A binder for this bacterial DUF2185 domain-containing protein faces a mixed surface, where aspartates and glutamates surround patches of aromatic and aliphatic side chains. It has to cover the nonpolar patches while leaving the carboxylates either paired or in water. The starting design is a helical minibinder of 90 residues that lays its long, arginine-rich first helix across the site. All structures and all judgments of binding here are computed, not measured.

Target sequence: MKIQVGYIIASHDVIKSGKSIGYLYREEPDSKEDSGWRVFSGLENKEYVENANNFSMYNASTIVEIDPLIATVLETPYPASFERDEESGCFVRIKE

Starting binder: NNNYSSREALLLRTLGRSRERRPAHIEQYILYRALKKFYRKNGYSRSAVLALREMDLEELRREMREIYREEVGGSEMSIEDYIEQILEEQ

Every mutation is in the binder, and each round is compared with the parent sequence, the best design up to that point.

## Round 1: Arg40Lys

Note on Arg40Lys: predicted binding stays put. Arg40, on the first helix, forms a salt bridge with the target's Glu86, which the shorter lysine only grazes. That ion pair seems to contribute little, and the parent sequence stands.

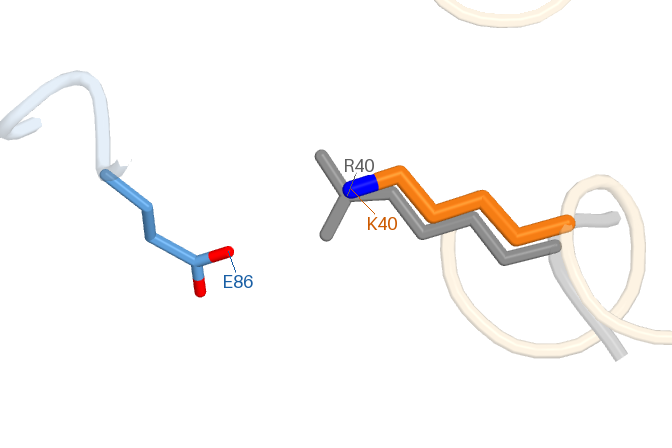
Arg40Lys beside the target's Glu86, with the old side chain in gray, the new one in orange and target residues in blue. Only one of the repeated predictions is pictured each time, with dashes for its possible hydrogen bonds; some don't hold up in repeat predictions, and the text doesn't count them.

## Round 2: Ser18Leu + Arg53Val

Given Ser18Leu + Arg53Val, the variant is expected to fall far short of the parent sequence. Ser18 hydrogen-bonds to the target's Glu27 and Arg38. Arg53, on the second helix, pairs with target Glu83 and Asp85, rests against Val92 and Ile94, and makes a backbone hydrogen bond with Lys95. The variant has no reliably modelled pose. Neither new side chain can supply the polar bonds, so either could be responsible. Both are dropped.

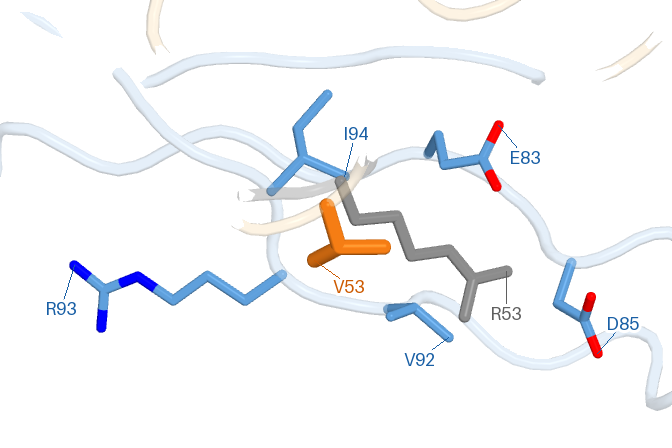
Arg53Val with the target's Glu83, Asp85, Val92, Arg93 and Ile94.

## Round 3: Gly74Asn

Evaluating Gly74Asn suggests unchanged binding. This loop position makes no lasting contact with the target as either residue, and glycine stays.

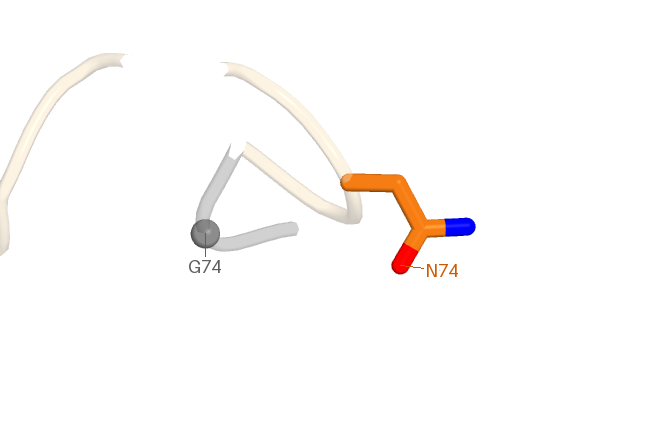
Gly74Asn, with the old binder laid onto the new pose and no target residue close enough to draw.

## Round 4: Asn3Phe + Gln28Tyr

Grafting Asn3Phe + Gln28Tyr onto the parent sequence improves its predicted grip. Position 3, in a loop, has no stable target contact before or after. On the first helix, Gln28 hydrogen-bonds to the backbone of target Lys95, whereas Tyr28 lies against Ile94 and Glu96 and bonds to the Glu96 backbone. Binder His25 also picks up Glu96, while binder Tyr29 leaves Ile94. A ring that adds packing while keeping a polar tip is a plausible cause, though this round cannot separate the mutations. Both enter the parent sequence.

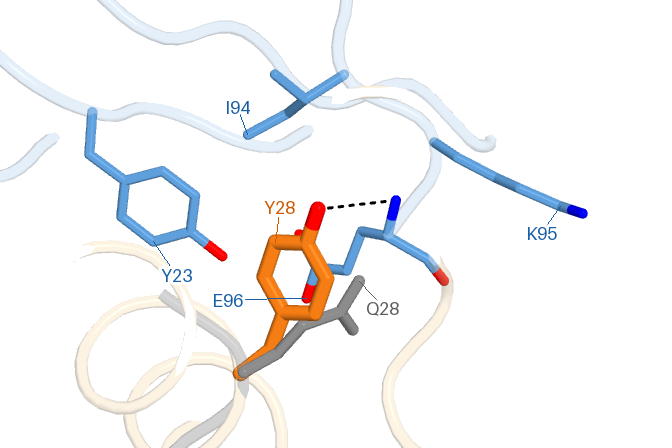
Gln28Tyr with the target's Tyr23, Ile94, Lys95 and Glu96.

## Round 5: Ile26Ser + Tyr29Thr

Think of Ile26Ser + Tyr29Thr as a major downgrade to predicted binding. In the first helix, Ile26 covers the target's Tyr23, Phe40 and Val49, and Tyr29 covers its Tyr23 and Gly42. With both shrunk to small polar residues, no dependable pose emerges, probably because this nonpolar patch is left bare. The pair is discarded.

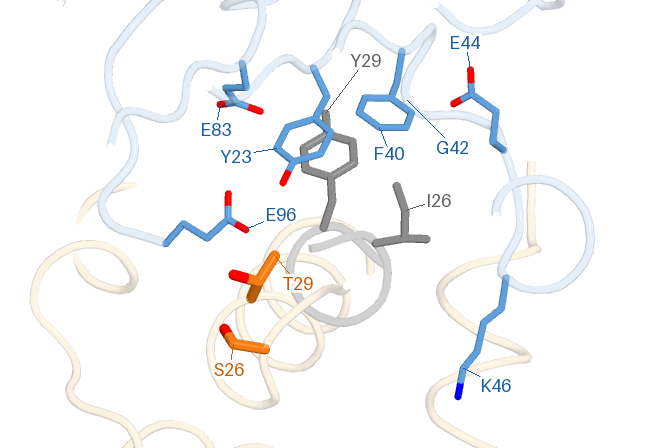
Ile26Ser + Tyr29Thr laid onto the earlier design's pose, near target residues including Tyr23, Phe40 and Gly42.

## Round 6: Arg21His + Tyr29Leu

Arg21His + Tyr29Leu binding outlook: likely strongly negative. Histidine reduces position 21's packing and salt bridge with target Glu27 to a hydrogen bond. Leu29 still touches target Tyr23 and Gly42, but lacks the flat ring and hydroxyl. These modest contact changes do not readily explain so large a drop, and neither mutation is kept.

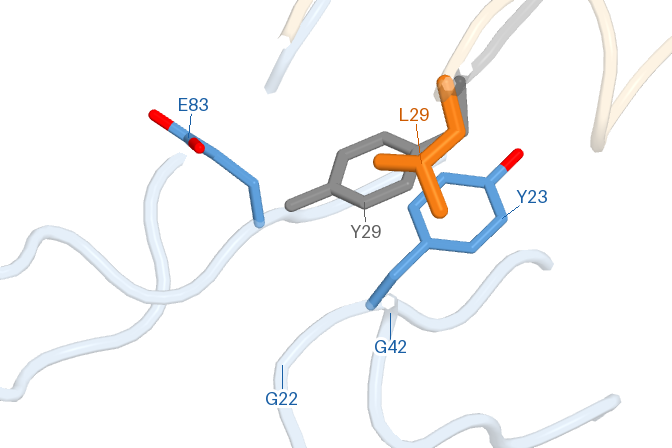
Tyr29Leu with the target's Gly22, Tyr23, Gly42 and Glu83.

## Round 7: Leu10Val

Note on Leu10Val: predicted binding goes down. Leu10, early in the first helix, rests on the target's Ser31, which valine hardly reaches. Binder Ser18 also loses its packing against target Arg38. Shorter reach and valine's lower helix propensity may both matter. Leucine stays.

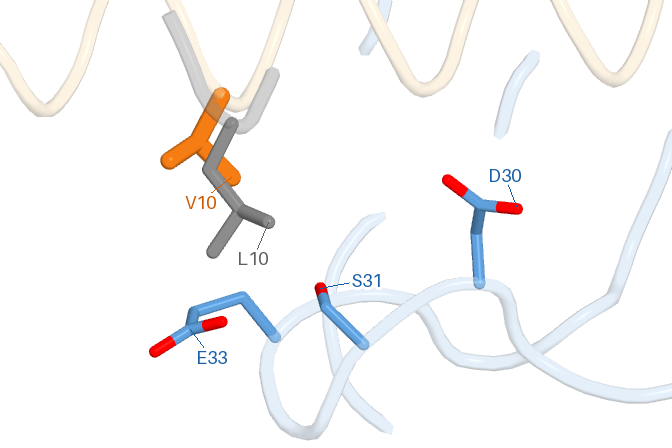
Leu10Val with the target's Asp30, Ser31 and Glu33.

## Round 8: His25Lys

Given His25Lys, the variant is expected to trail the parent sequence by a wide margin. Both residues hydrogen-bond through their backbone to target Tyr23 and pack against Tyr25 and Glu96. Lysine even turns the hydrogen bond with Glu96 into a salt bridge, so the contacts do not explain the loss. Perhaps a flat side chain fits beside target Tyr25 better than a flexible amine. Histidine is retained.

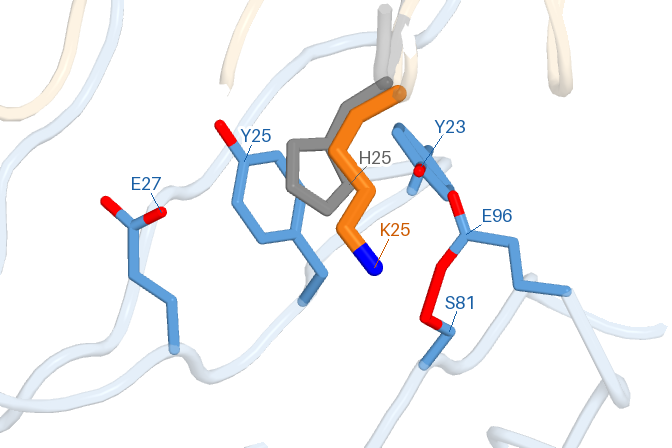
His25Lys with the target's Tyr23, Tyr25, Glu27, Ser81 and Glu96.

## Round 9: Arg7Tyr + Leu57Glu

The calculation for Arg7Tyr + Leu57Glu suggests unchanged binding. Binder Arg7 packs and hydrogen-bonds with the target's Tyr7 and pairs with its Glu33, while the replacement holds no stable contact. Position 57, on the third helix, only skims target Glu96 either way. New contacts elsewhere, including a salt bridge from binder Glu27 to target Lys46, may offset the losses. The parent sequence stands.

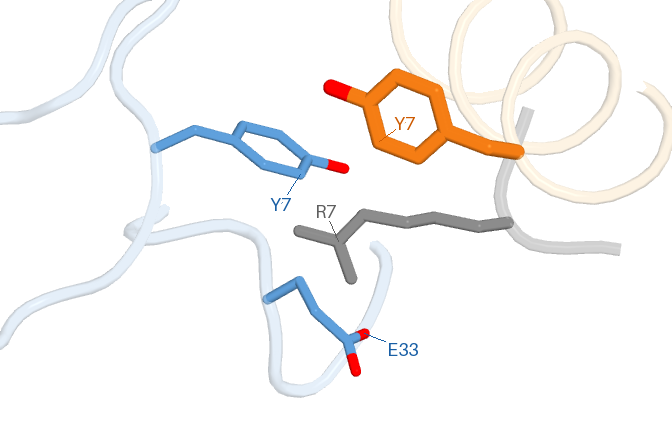
Arg7Tyr with the target's Tyr7 and Glu33.

## Round 10: Tyr28Gln

Putting Tyr28Gln into the parent sequence loosens its predicted grip. Glutamine returns to the backbone of target Lys95, giving up the ring's contacts with Ile94 and Glu96, and binder His25 loses Glu96 too. Because Phe3 is still present, this reversion isolates a benefit from Tyr28, which stays.

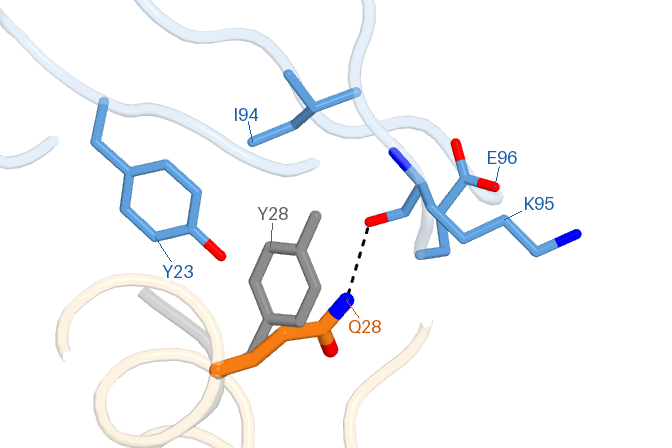
Tyr28Gln with the target's Tyr23, Ile94, Lys95 and Glu96.

## Round 11: Arg13Asn + Arg53Asp

Think of Arg13Asn + Arg53Asp as a severe downgrade to modelled binding. Asn13 gives up the salt bridge to target Asp30. Asp53 keeps the backbone bond to target Lys95 but loses the ion pairs with Glu83 and Asp85 and the packing on Val92 and Ile94. Placing an acid near those carboxylates is the likelier cause, although it is not tested alone. Both arginines stay.

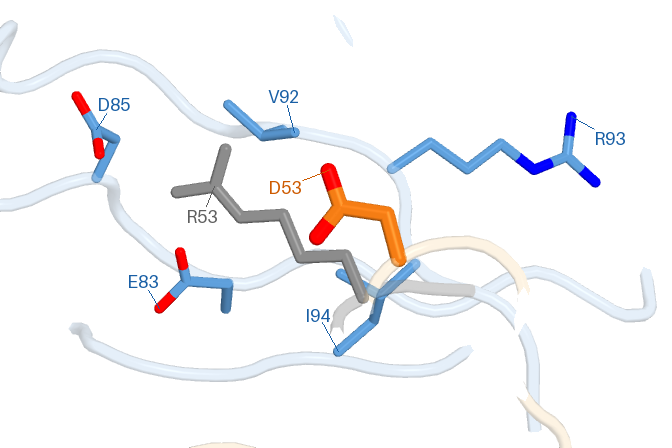
Arg53Asp with the target's Glu83, Asp85, Val92, Arg93 and Ile94.

## Round 12: Pro23Leu

Pro23Leu binding outlook: likely positive. Pro23, within the first helix, scarcely meets the target's Glu50, while leucine packs against both Lys46 and Glu50. It probably covers the hydrocarbon stems of those charged side chains, and it restores a backbone NH that may steady the helix. Contacts also shift farther along, where binder Leu11 gains target Ile9 and binder Arg7 moves to Met57 and Asn59. Leu23 joins the parent sequence.

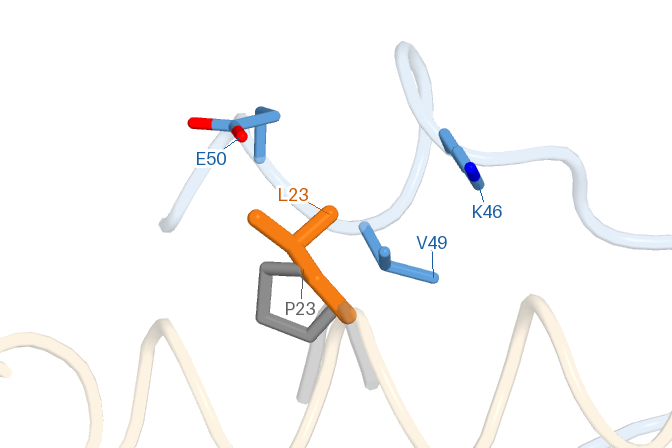
Pro23Leu with the target's Lys46, Val49 and Glu50.

## Round 13: Arg21Glu

Note on Arg21Glu: predicted binding holds level. A salt bridge with target Glu27 becomes a close approach of like charges, yet no penalty is apparent, perhaps because water screens them. This points toward Tyr29Leu as the cause in round 6, though histidine at 21 is never tested alone. Arginine stays.

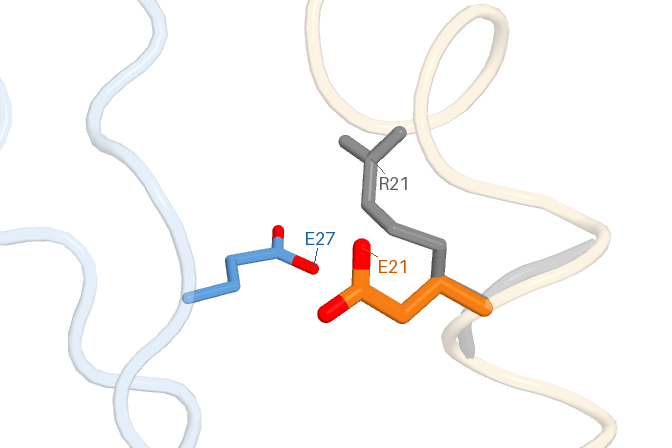
Arg21Glu beside the target's Glu27.

## Round 14: Arg33Ser

Given Arg33Ser, the variant is expected to equal the parent sequence. Arg33, on the first helix, hydrogen-bonds to the backbone of target Gly42, while serine makes no lasting contact. Binder Tyr29 also loses its bond to target Glu83. Both bonds appear dispensable, but with no gain the mutation is left out.

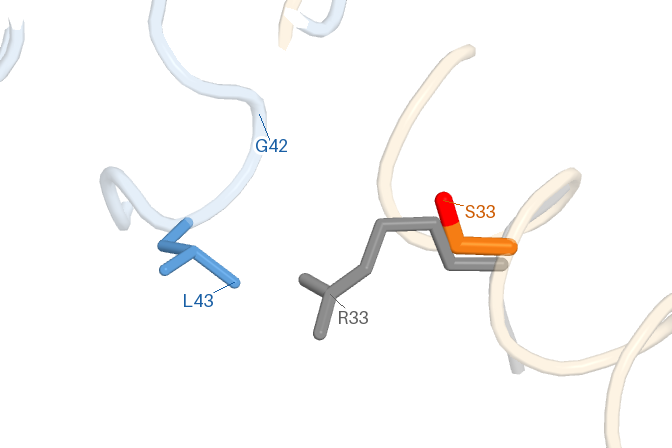
Arg33Ser with the target's Gly42 and Leu43.

## Round 15: Arg40His

Evaluating Arg40His suggests no change in binding. Histidine gives up the salt bridge with target Glu86 and finds no other partner, supporting the reading of round 1. The parent sequence stands.

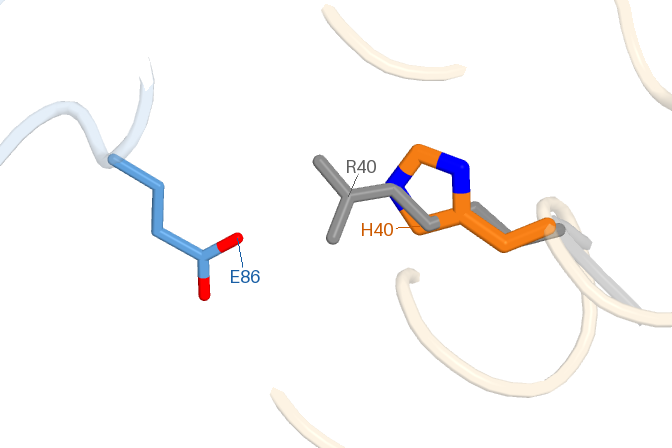
Arg40His beside the target's Glu86.

## Round 16: Arg7Gln + Arg40Thr

Grafting Arg7Gln + Arg40Thr onto the parent sequence leaves its predicted grip unchanged. Gln7 still packs against target Met57 but loses the hydrogen bond to Asn59, and Thr40 has no hold on Glu86. Neither end of the first helix seems to need its positive charge. Neither mutation is adopted.

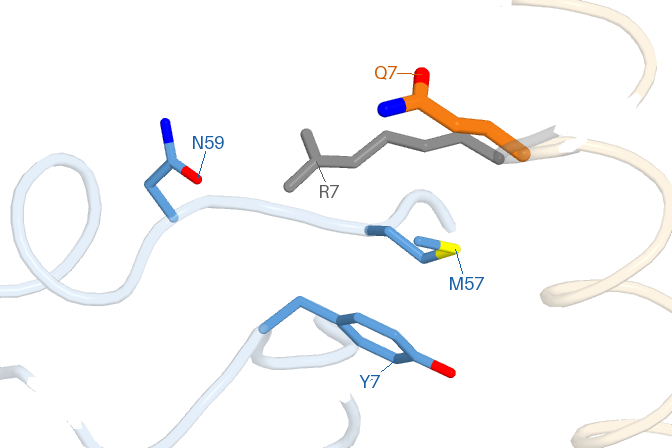
Arg7Gln with the target's Tyr7, Met57 and Asn59.

## Round 17: Glu54Asp + Met55Tyr

Think of Glu54Asp + Met55Tyr as neutral for predicted binding. These positions, at the end of the second helix and in the following loop, only brush target Lys95 before and after. The added ring finds little to cover, and the pair is set aside.

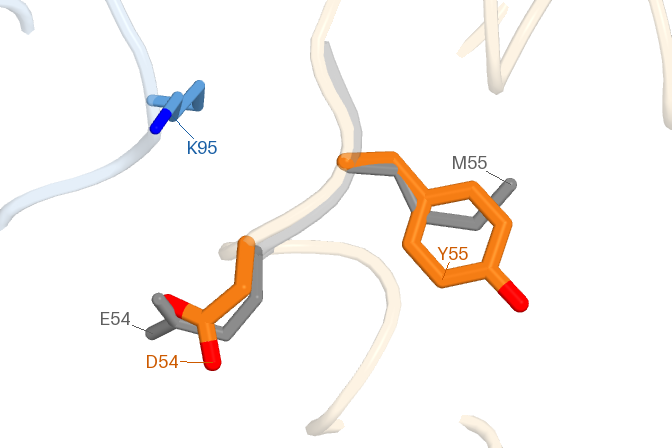
Glu54Asp + Met55Tyr beside the target's Lys95.

## Round 18: Thr14Ile + His25Arg

Thr14Ile + His25Arg binding outlook: likely neutral. Ile14 loses threonine's hydrogen bond to target Asp30, keeps the packing on Ile9 and Asp30, and adds Asp34. Arg25 gives up histidine's contacts with target Tyr23, still lies against Tyr25, and reaches Glu96 and Ser81. Its flat guanidinium may suit this spot better than lysine's amine, but Ile14 could be masking a cost, and the parent sequence has changed since round 8. Neither is carried forward.

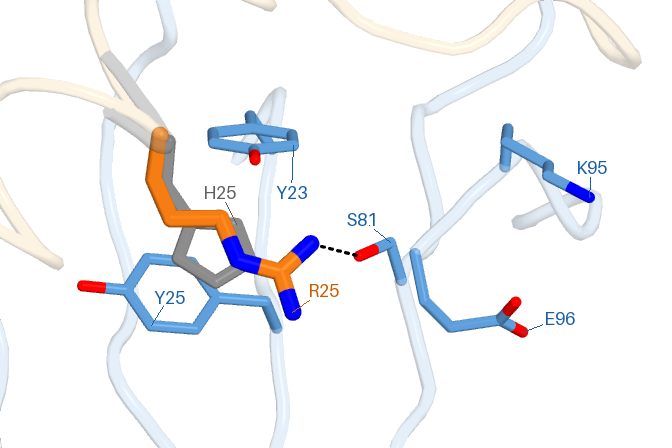
His25Arg with the target's Tyr23, Tyr25, Ser81, Lys95 and Glu96.

## Round 19: Arg13Leu + Glu54Leu

Note on Arg13Leu + Glu54Leu: predicted binding stays about the same. Leu13 forfeits the salt bridge to target Asp30, and position 54 remains at the fringe of Lys95. Tolerating the loss of Arg13 here strengthens the suspicion that Arg53Asp drives the drop in round 11. The parent sequence stands.

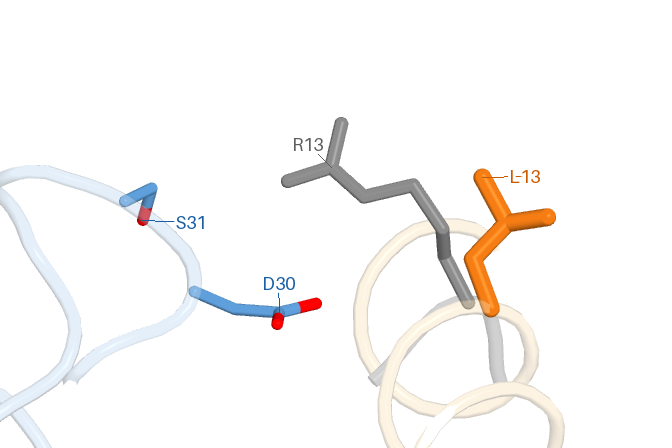
Arg13Leu with the target's Asp30 and Ser31.

## The resulting design

The best design is the round 12 variant, carrying Asn3Phe + Pro23Leu + Gln28Tyr. It is predicted to bind far better than the starting design, and its interface is modelled with confidence.

Final binder: NNFYSSREALLLRTLGRSRERRLAHIEYYILYRALKKFYRKNGYSRSAVLALREMDLEELRREMREIYREEVGGSEMSIEDYIEQILEEQ

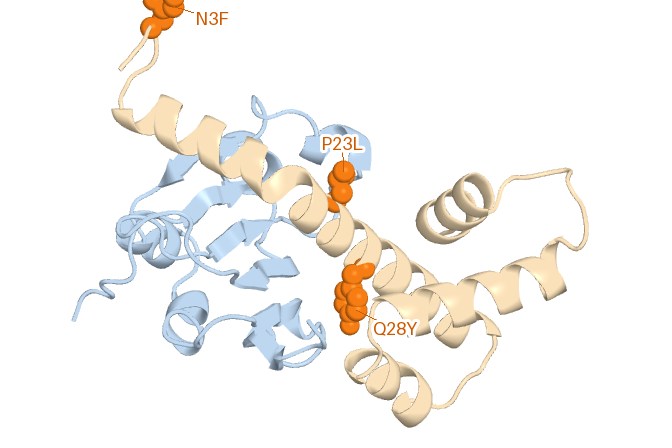
The whole final complex, with the target in pale blue, the binder in pale orange and side chains that differ from the start as orange spheres.

## What this target wants

The predictions favor large packing side chains in the middle of the binder's first helix. The clearest cases, each isolated by a single mutation, are leucine at 23 against target Lys46 and Glu50, and tyrosine at 28 against target Ile94 and the backbone just beyond it. They also favor leucine over valine at 10 and histidine over lysine at 25.

Evidence from paired mutations is less direct. It supports a bulky hydrophobe at 26 over target Phe40 and Val49, tyrosine at 29 over target Tyr23 and Gly42, and arginine at 53, whose charged head meets target Glu83 and Asp85 while the residue also packs on Val92 and Ile94. The small polar Ser18 is prudent to keep, although its role is unresolved.

Despite the target's acidity, the arginines at 7, 13, 21, 33 and 40 can each be replaced with little predicted effect, so a modelled salt bridge alone is weak evidence of value. The predictions argue against shrinking positions 26 and 29 together, putting a short or acidic residue at 53, keeping proline at 23, and placing lysine at 25 even though it gains an ion pair.